# Tuning a minibinder against a Paenibacillus GyrI-like domain-containing protein

Target sequence: MNHEQELQEFKLEREIRVAGISVRTTNAEEGGPEGRLPGLWDRYFREGAPHPDKHQNPHLLYAVYTDYESDASGAYTVILGHEWQGQPNDGPQEANGYGEARLAAARYKVFETRRGPVYQVVGEAWGRIWNYFQNSAEQRAYTADYELYDLRNFDPENAVVSIYIALKS

Starting binder sequence: MSEALYLLYSRLSPEQKEELDRFFRELRRRVKEKGGDNRDYLSLMFYALKFLVRSARDGDFDEAIDRAAEAVDRVLD

Backbone model:
């Protein structure tokens, strides 16, 4: 039985610059005691991302997966941040856990979570994403992929999150 | 976060999943009781997940919950 409804495609018409706090990691590390992502998310909610006056649409939090060494099996960078509206020289200095990503103008496959506790539904959605691309002729670009959180009235026990996976053209 | 959360949650029994859900519901209640908001809860939720992911890989979920509880108690108390 195929539970897949018609999946949405999204065409990003212009590049989006995202700046925020970051770590570099692997899925192997994240599956074990050396995982860095829980700490990155903890830091975001304690401290935020730098230069909030330069954020476009500051209620929208991006969790960006980028700088892939290869495919999902290699190293990649995660940035938790916001769309940058400042000039290039006004951004966070690249150092010590800060960085910038560019979301390419491209086609994305969109995966929406079910409604539920955020710690549950986001992981489930990534499982669906991995299964989808193993069984699909569509190919991931491995440019940048992102989760998009609307923080206005965000209820972590009843969240819906959209995840955008870049496709080869 | 996606892989760590997926691996944690997929390895839990139904009873363990319910225990984890109770843990986070109680954590949220305690944060609100202390005057905290959703950002405070989310920070502590991810802090607790750090301990849970590290310990639950070895299949010792009860110990992982206890360690997470001690860690959040030190922050809230």
């Amino acid at each position: 039985m195929n539970h897949e409804q018609e999946l949405q495609e999204f065409k990003l018409e212009r590049e989006i610059r995202v700046a925020g706090i970051s770590v570099r990691t692997t899925n192997a590390e994240e599956g074990g005691p050396e995982g860095r992502l829980p700490g990155l998310w903890d830091r975001y909610f304690r401290e935020g991302a730098p230069h909030p006056d330069k954020h476009q649409n500051p209620h929208l939090l991006y969790a960006v997966y980028t700088d892939y060494e290869s495919d999902a099996s290699g190293a990649y960078t995660v940035i938790l941040g916001h769309e940058w509206q400042g000039q290039p020289n006004d951004g966070p200095q690249e150092a010590n856990g800060y960085g910038e990503a560019r979301l390419a103008a491209a086609r994305y496959k969109v995966f929406e979570t079910r409604r539920g506790p955020v710690y549950q539904v986001v992981g489930e959605a990534w499982g669906r994403i991995w299964n989808y691309f193993q069984n699909s002729a569509e190919q991931r670009a491995y440019t940048a992929d992102y989760e998009l959180y609307d923080l206005r009235n965000f209820d972590p026990e009843n969240a819906v999150v959209s995840i955008y996976i870049a496709l080869k053209s | 976060m996606s892989e760590a959360l997926y691996l944690l949650y997929s390895r839990l029994s139904p009873e363990q999943k319910e225990e984890l859900d109770r843990f986070f519901r109680e954590l949220r209640r305690r944060v609100k009781e202390k005057g905290g908001d959703n950002r405070d809860y989310l920070s502590l939720m991810f802090y607790a997940l750090k301990f849970l992911v590290r310990s639950a890989r070895d299949g010792d979920f009860d110990e992982a919950i206890d360690r997470a509880a001690e860690a959040v108690d030190r922050v809230l108390d």

The structures here are models, so every effect on binding is a prediction and not a measurement.

## Mutant 1: Leu5→Gln, Leu42→Val

With Leu5→Gln and Leu42→Val in the binder, predicted affinity is lower. Gln5, in helix 1, gives up leucine's packing against target Tyr119. Val42, in helix 3, keeps target Phe45 and Pro156 but no longer reaches Phe154. Either substitution could be responsible, and the starting design remains the current lead.

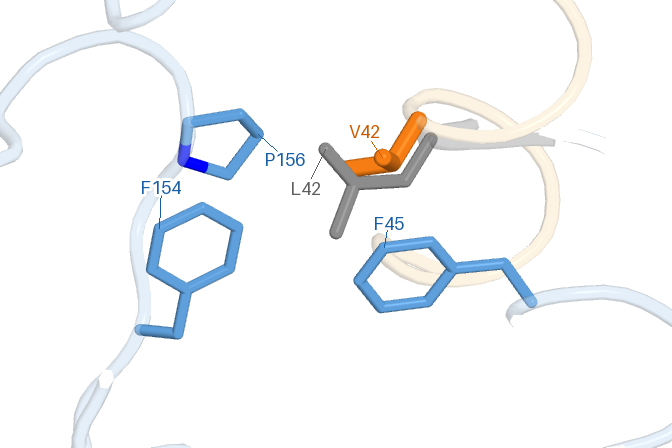
Leu42→Val near target Phe45, Phe154 and Pro156, with the old side chain gray, the new one orange and target residues blue. Throughout, dashed lines are the polar contacts of just the one model drawn; the text follows the consensus of the predictions, so the two can differ.

## Mutant 2: Ala4→Lys

Ala4→Lys, in helix 1, brings a predicted loss. Both side chains rest against target Glu30, and lysine forms no salt bridge despite the opposite charge nearby. The contacts do not explain the drop.

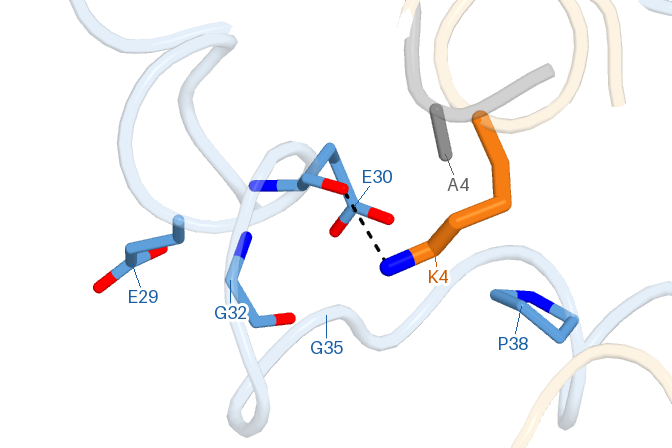
Ala4→Lys beside target Glu29, Glu30 and Pro38.

## Mutant 3: Tyr41→Arg

The Tyr41→Arg mutant is a poorer predicted binder. In helix 3, tyrosine lies against target Pro156 and hydrogen-bonds to Glu157. Arginine keeps the proline contact and forms salt bridges with target Asp155 and Glu157, but binder Arg28 loses its own bridge to Asp155. The arginines may be competing for the same acidic loop.

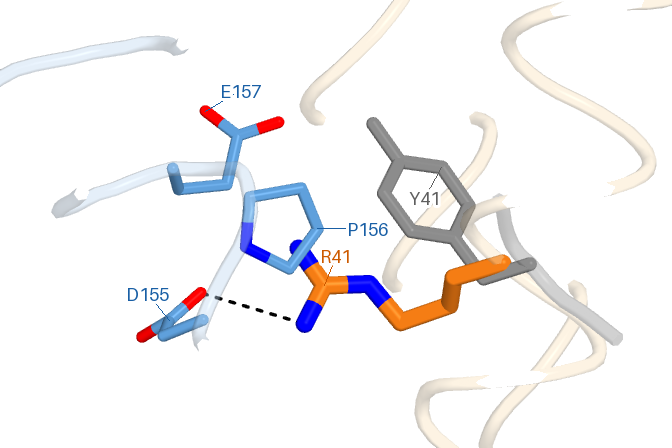
Tyr41→Arg facing target Asp155, Pro156 and Glu157.

## Mutant 4: Met1→Lys, Asp21→Val, Arg39→Phe, Lys50→Tyr

Combining Met1→Lys, Asp21→Val, Arg39→Phe and Lys50→Tyr causes a large predicted loss. In the current lead, Met1 sits against target Trp41 and Asp21 hydrogen-bonds to target Tyr119, while binder Arg39 and Lys50 only graze the surface. The mutant cannot be placed reliably on the target, so its contacts are unknown and no single cause can be identified.

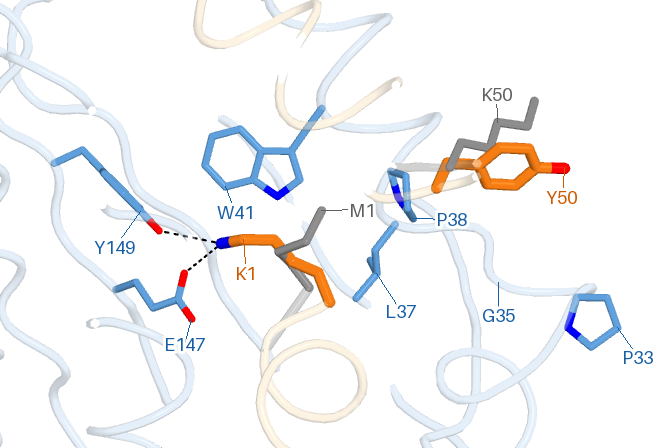
Met1→Lys and Lys50→Tyr near target Leu37, Pro38 and Trp41.

## Mutant 5: Tyr9→Val, Tyr41→Leu, Leu42→Ile, Arg57→His

A binder carrying Tyr9→Val, Tyr41→Leu, Leu42→Ile and Arg57→His is predicted to bind more weakly. Replacing the tyrosines removes hydrogen bonds to target Gln120 and Glu157, and Val9 also falls short of target Tyr119. Ile42 keeps leucine's partners, while His57 trades contact with target Pro33 for a hydrogen bond to the Gly31 backbone. The missing tyrosine contacts are plausible causes, though none is tested alone.

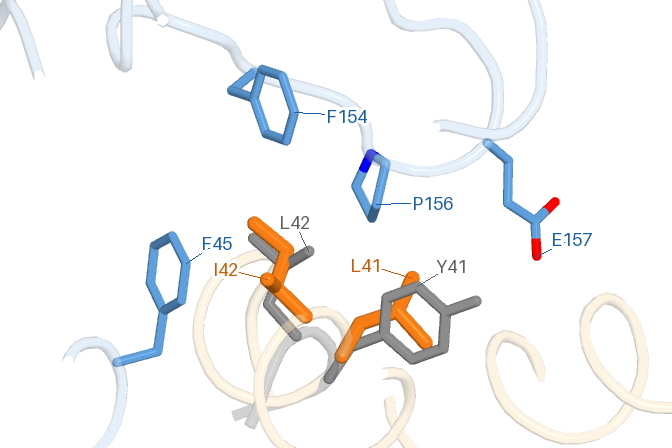
Leu42→Ile and Tyr41→Leu against target Phe45, Phe154, Pro156 and Glu157.

## Mutant 6: Met1→Phe, Arg57→Tyr

Met1→Phe with Arg57→Tyr leaves predicted affinity about the same. At the binder's N-terminus, Phe1 keeps target Trp41, adds Val118, Tyr119, Val122 and Tyr149, and hydrogen-bonds through its backbone to Tyr65. Tyr57 shifts from target Gly32 and Pro33 to Gly31. The effects may cancel, or the added packing may be worth little; neither substitution is kept.

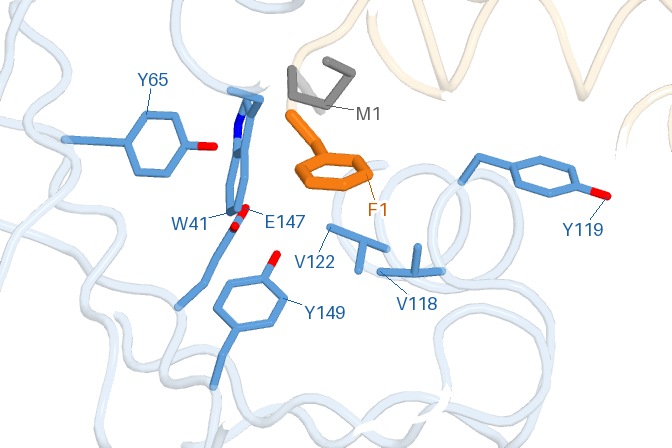
Met1→Phe among target Trp41, Tyr65, Val118, Tyr119, Val122 and Tyr149.

## Mutant 7: Leu42→Ala

Leu42→Ala gives a predicted gain. Alanine retains target Phe45 but loses Phe154 and Pro156. Meanwhile, binder Tyr41 gains packing against target Glu157, and binder Met45 reaches target Pro156. Leucine's shape may have kept these neighbors from settling onto the loop. This mutant becomes the current lead.

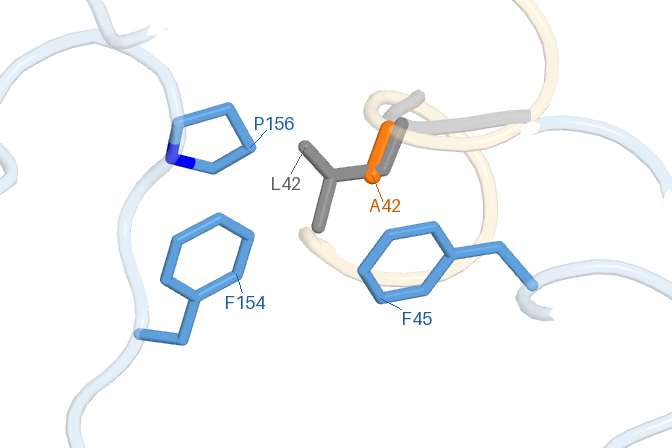
Leu42→Ala beside target Phe45, Phe154 and Pro156.

## Mutant 8: Tyr41→Val, Ser43→Asp

Predicted affinity is essentially unchanged by Tyr41→Val and Ser43→Asp. Val41 keeps target Pro156 but loses Glu157. Asp43 replaces serine's hydrogen bond to target Asp42 with a close approach of like charges, while touching target Phe45 and Arg46. New contacts from binder Met1 to target Tyr65, Val118 and Tyr149 may compensate. The pair is not carried forward.

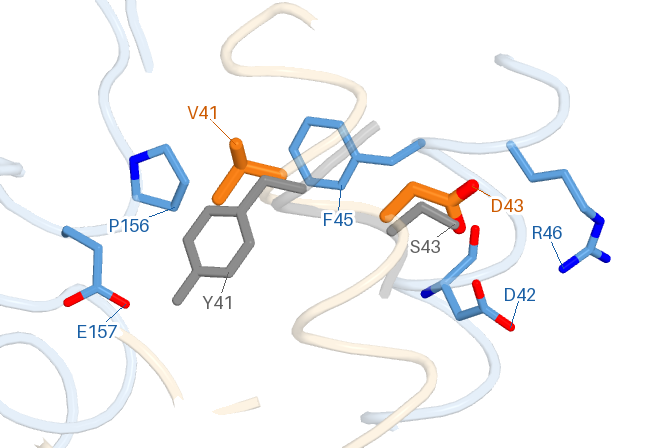
Ser43→Asp and Tyr41→Val near target Asp42, Arg46, Pro156 and Glu157.

## Mutant 9: Lys50→Arg, Val53→Ile

Together, Lys50→Arg and Val53→Ile make a better predicted binder. Both are conservative substitutions in helix 3. Arg50 lies against target Pro38 as lysine did, and Ile53 brushes Pro38 as well as target Glu30. A closer fit is possible, but such small contact changes explain little. Both enter the current lead.

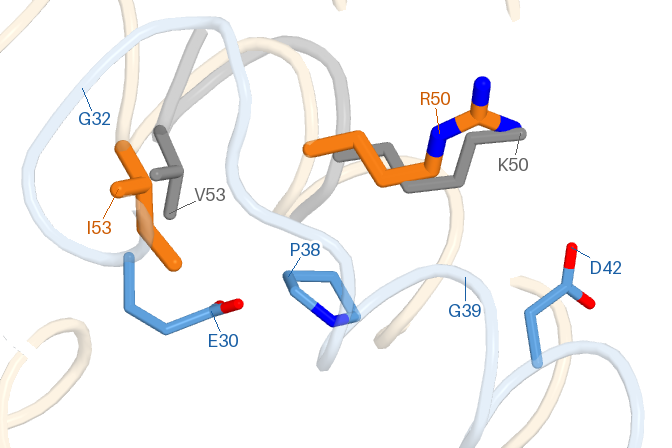
Lys50→Arg and Val53→Ile near target Glu30, Pro38 and Asp42.

## Mutant 10: Leu20→Thr, Asp21→Val, Asn38→Trp, Ile53→Lys

Predicted affinity is far lower with Leu20→Thr, Asp21→Val, Asn38→Trp and Ile53→Lys. In helix 2, Thr20 still touches target Tyr119, but Val21 cannot make aspartate's hydrogen bonds to Tyr119 and Gln120. Trp38 adds packing on target Phe45 while losing a hydrogen bond to the Phe154 backbone, and Lys53 gains one to the target's Glu30 backbone. The lost polar contacts may outweigh the additions.

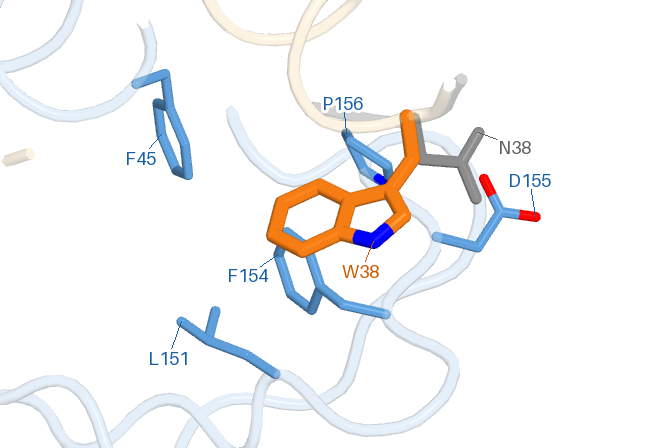
Asn38→Trp near target Phe45, Phe154, Asp155 and Pro156.

## Mutant 11: Leu20→Val, Asn38→Asp

Leu20→Val plus Asn38→Asp is predicted to bind much more weakly. The shorter Val20 hardly reaches target Tyr119, which leucine packed against. Asp38, in helix 3, lacks the amide that lets asparagine donate a hydrogen bond to the target's Phe154 backbone, and it places a negative charge near target Asp155. Both substitutions could contribute.

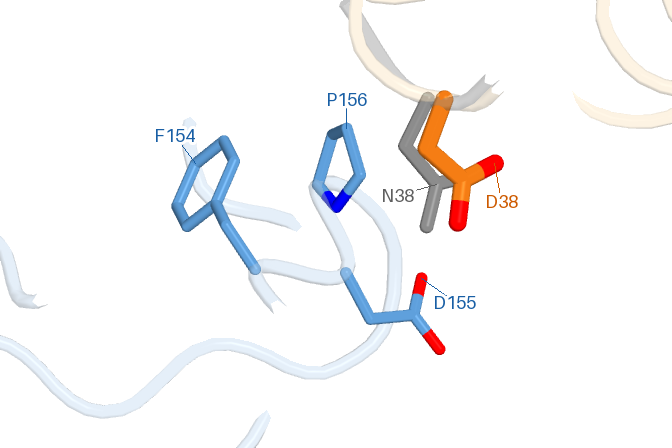
Asn38→Asp beside target Phe154, Asp155 and Pro156.

## Mutant 12: Asn38→Asp

On its own, Asn38→Asp is inferior by the score. Again the contacts with target Phe154 disappear and the carboxylate approaches Asp155, probably an unfavorable exchange. Binder Glu3 and Asp21 also lose hydrogen bonds to target Asn27 and Gln120, respectively. The drop is smaller than in mutant 11, suggesting that Leu20→Val adds a cost there.

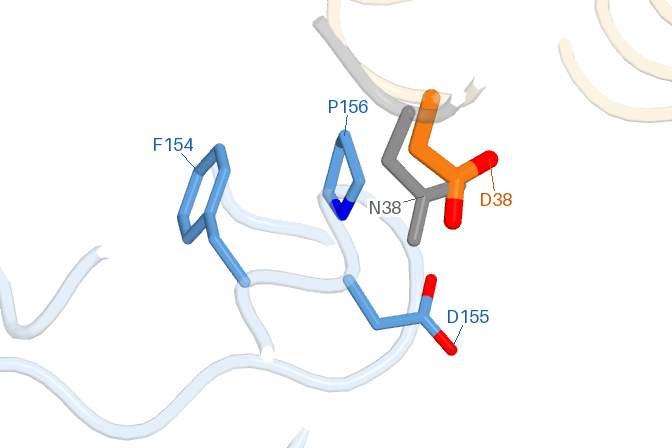
Asn38→Asp as a lone substitution near target Phe154, Asp155 and Pro156.

## Mutant 13: Phe24→Leu, Leu49→Val

A large predicted loss follows Phe24→Leu and Leu49→Val. Leu24, in helix 2, still meets target Tyr119 but has no aromatic ring to offer it. Val49, in helix 3, loses leucine's light contact with the same tyrosine. These modest changes do not readily explain so large a drop; packing between the binder's own helices might also suffer.

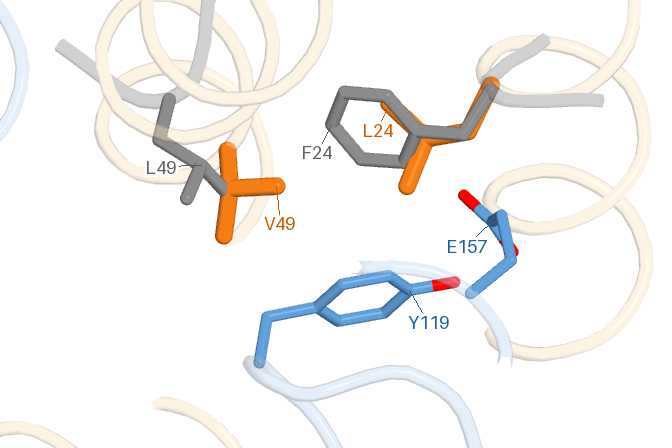
Phe24→Leu and Leu49→Val near target Tyr119 and Glu157.

## Mutant 14: Leu5→Trp, Arg39→Ile

Leu5→Trp and Arg39→Ile yield a poorer predicted binder. Trp5 keeps the packing on target Tyr119 and adds a hydrogen bond to its backbone, while Ile39 touches target Phe45 as arginine did. Binder Met1, however, moves from target Trp41 to Tyr119. The bulky indole may disturb the N-terminus, although the pair leaves the cause uncertain.

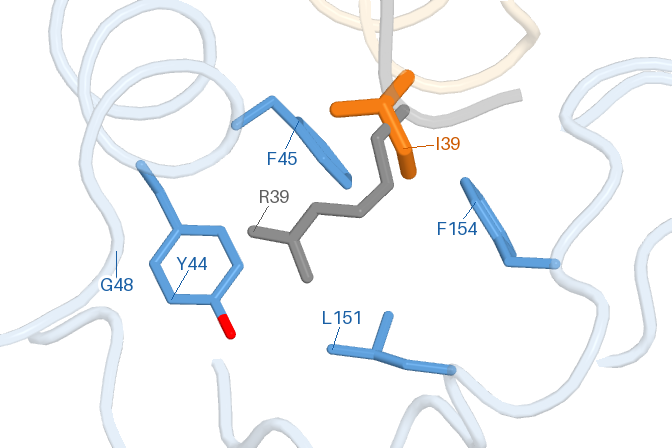
Arg39→Ile near target Tyr44, Phe45, Leu151 and Phe154.

## Mutant 15: Tyr47→Pro

With Tyr47→Pro, predicted affinity is much lower. Proline packs against target Asp42, which tyrosine only skims, but it lacks a backbone NH and probably distorts helix 3. Contacts shift as far away as helix 1, where binder Tyr6 loses target Trp130 and binder Tyr9 loses its hydrogen bond to target Gln120.

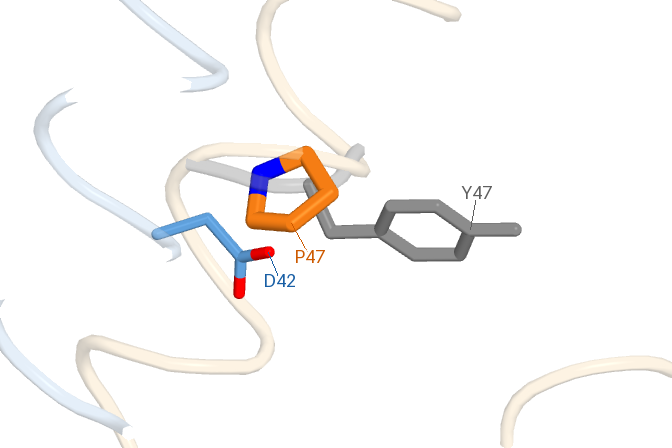
Tyr47→Pro next to target Asp42.

## Mutant 16: Asn38→Asp, Ala42→Met, Tyr47→Lys, Asp58→Tyr

The mutant with Asn38→Asp, Ala42→Met, Tyr47→Lys and Asp58→Tyr is predicted to bind more tightly. Met42 extends beyond alanine's contact with target Phe45 to Val118, Phe154 and Pro156; its unbranched chain may fit where leucine's fits less well. Lys47 forms a salt bridge with target Asp42, despite the nearby positive charge of target Arg46. Position 58 has no lasting target contact before or after.

Asp38 still sits near target Asp155. Since it brings a predicted loss alone, the other substitutions probably outweigh it, but none can be credited individually. All four are kept.

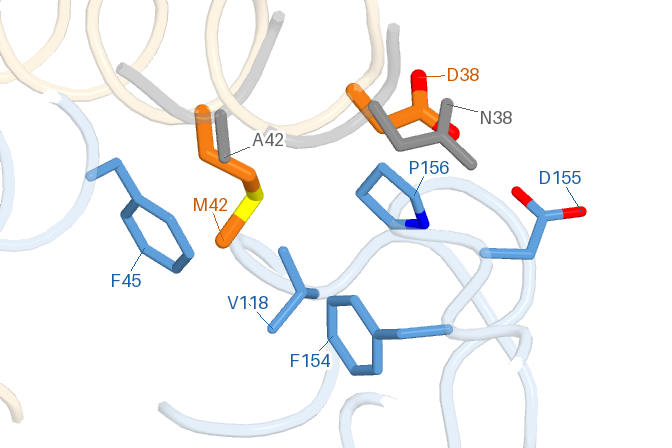
Ala42→Met and Asn38→Asp against target Phe45, Val118, Phe154, Asp155 and Pro156.

## The resulting design

Mutant 16 is the best design overall, with a confidently modeled interface and far higher predicted affinity than the start. It differs from the start by Asn38→Asp, Leu42→Met, Tyr47→Lys, Lys50→Arg, Val53→Ile and Asp58→Tyr.

Final binder sequence: MSEALYLLYSRLSPEQKEELDRFFRELRRRVKEKGGDDRDYMSLMFKALRFLIRSARYGDFDEAIDRAAEAVDRVLD

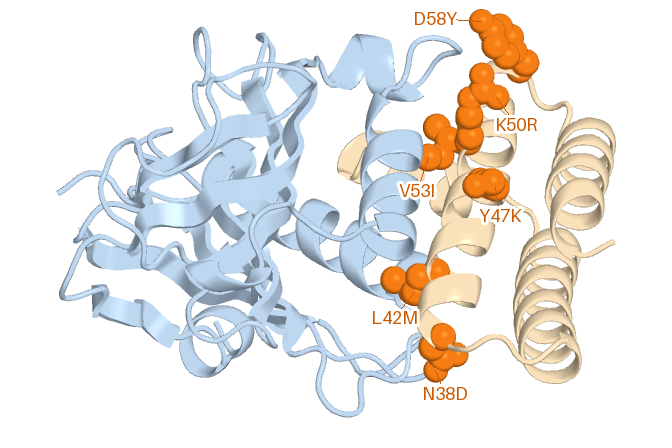
The final complex, with the target pale blue, the binder pale orange and side chains that differ from the start as orange spheres.

## What this target wants

The predictions favor hydrophobic and aromatic packing across the interface. Binder Tyr9, Phe24 and Met45 surround target Tyr119, binder Tyr6 meets target Trp130, and binder Met1 and Phe46 cover target Pro38 and Trp41. Near target Phe45, binder position 42 does better with alanine than leucine, and also accommodates methionine in the best combination. Arg50 and Ile53 are favored as a pair near target Pro38.

Polar groups appear most useful with a partner of their own: binder Arg28 with target Asp155, binder Tyr41 with target Glu157, and binder Ser43 and Lys47 with target Asp42. At binder position 38, asparagine beats aspartate in the only direct comparison, so restoring it is worth testing.

The predictions argue against proline at binder position 47, arginine at 41 and lysine at 4. Less directly, they discourage trimming binder Leu20, Phe24 or Leu49 and replacing Asp21 with valine, all near target Tyr119.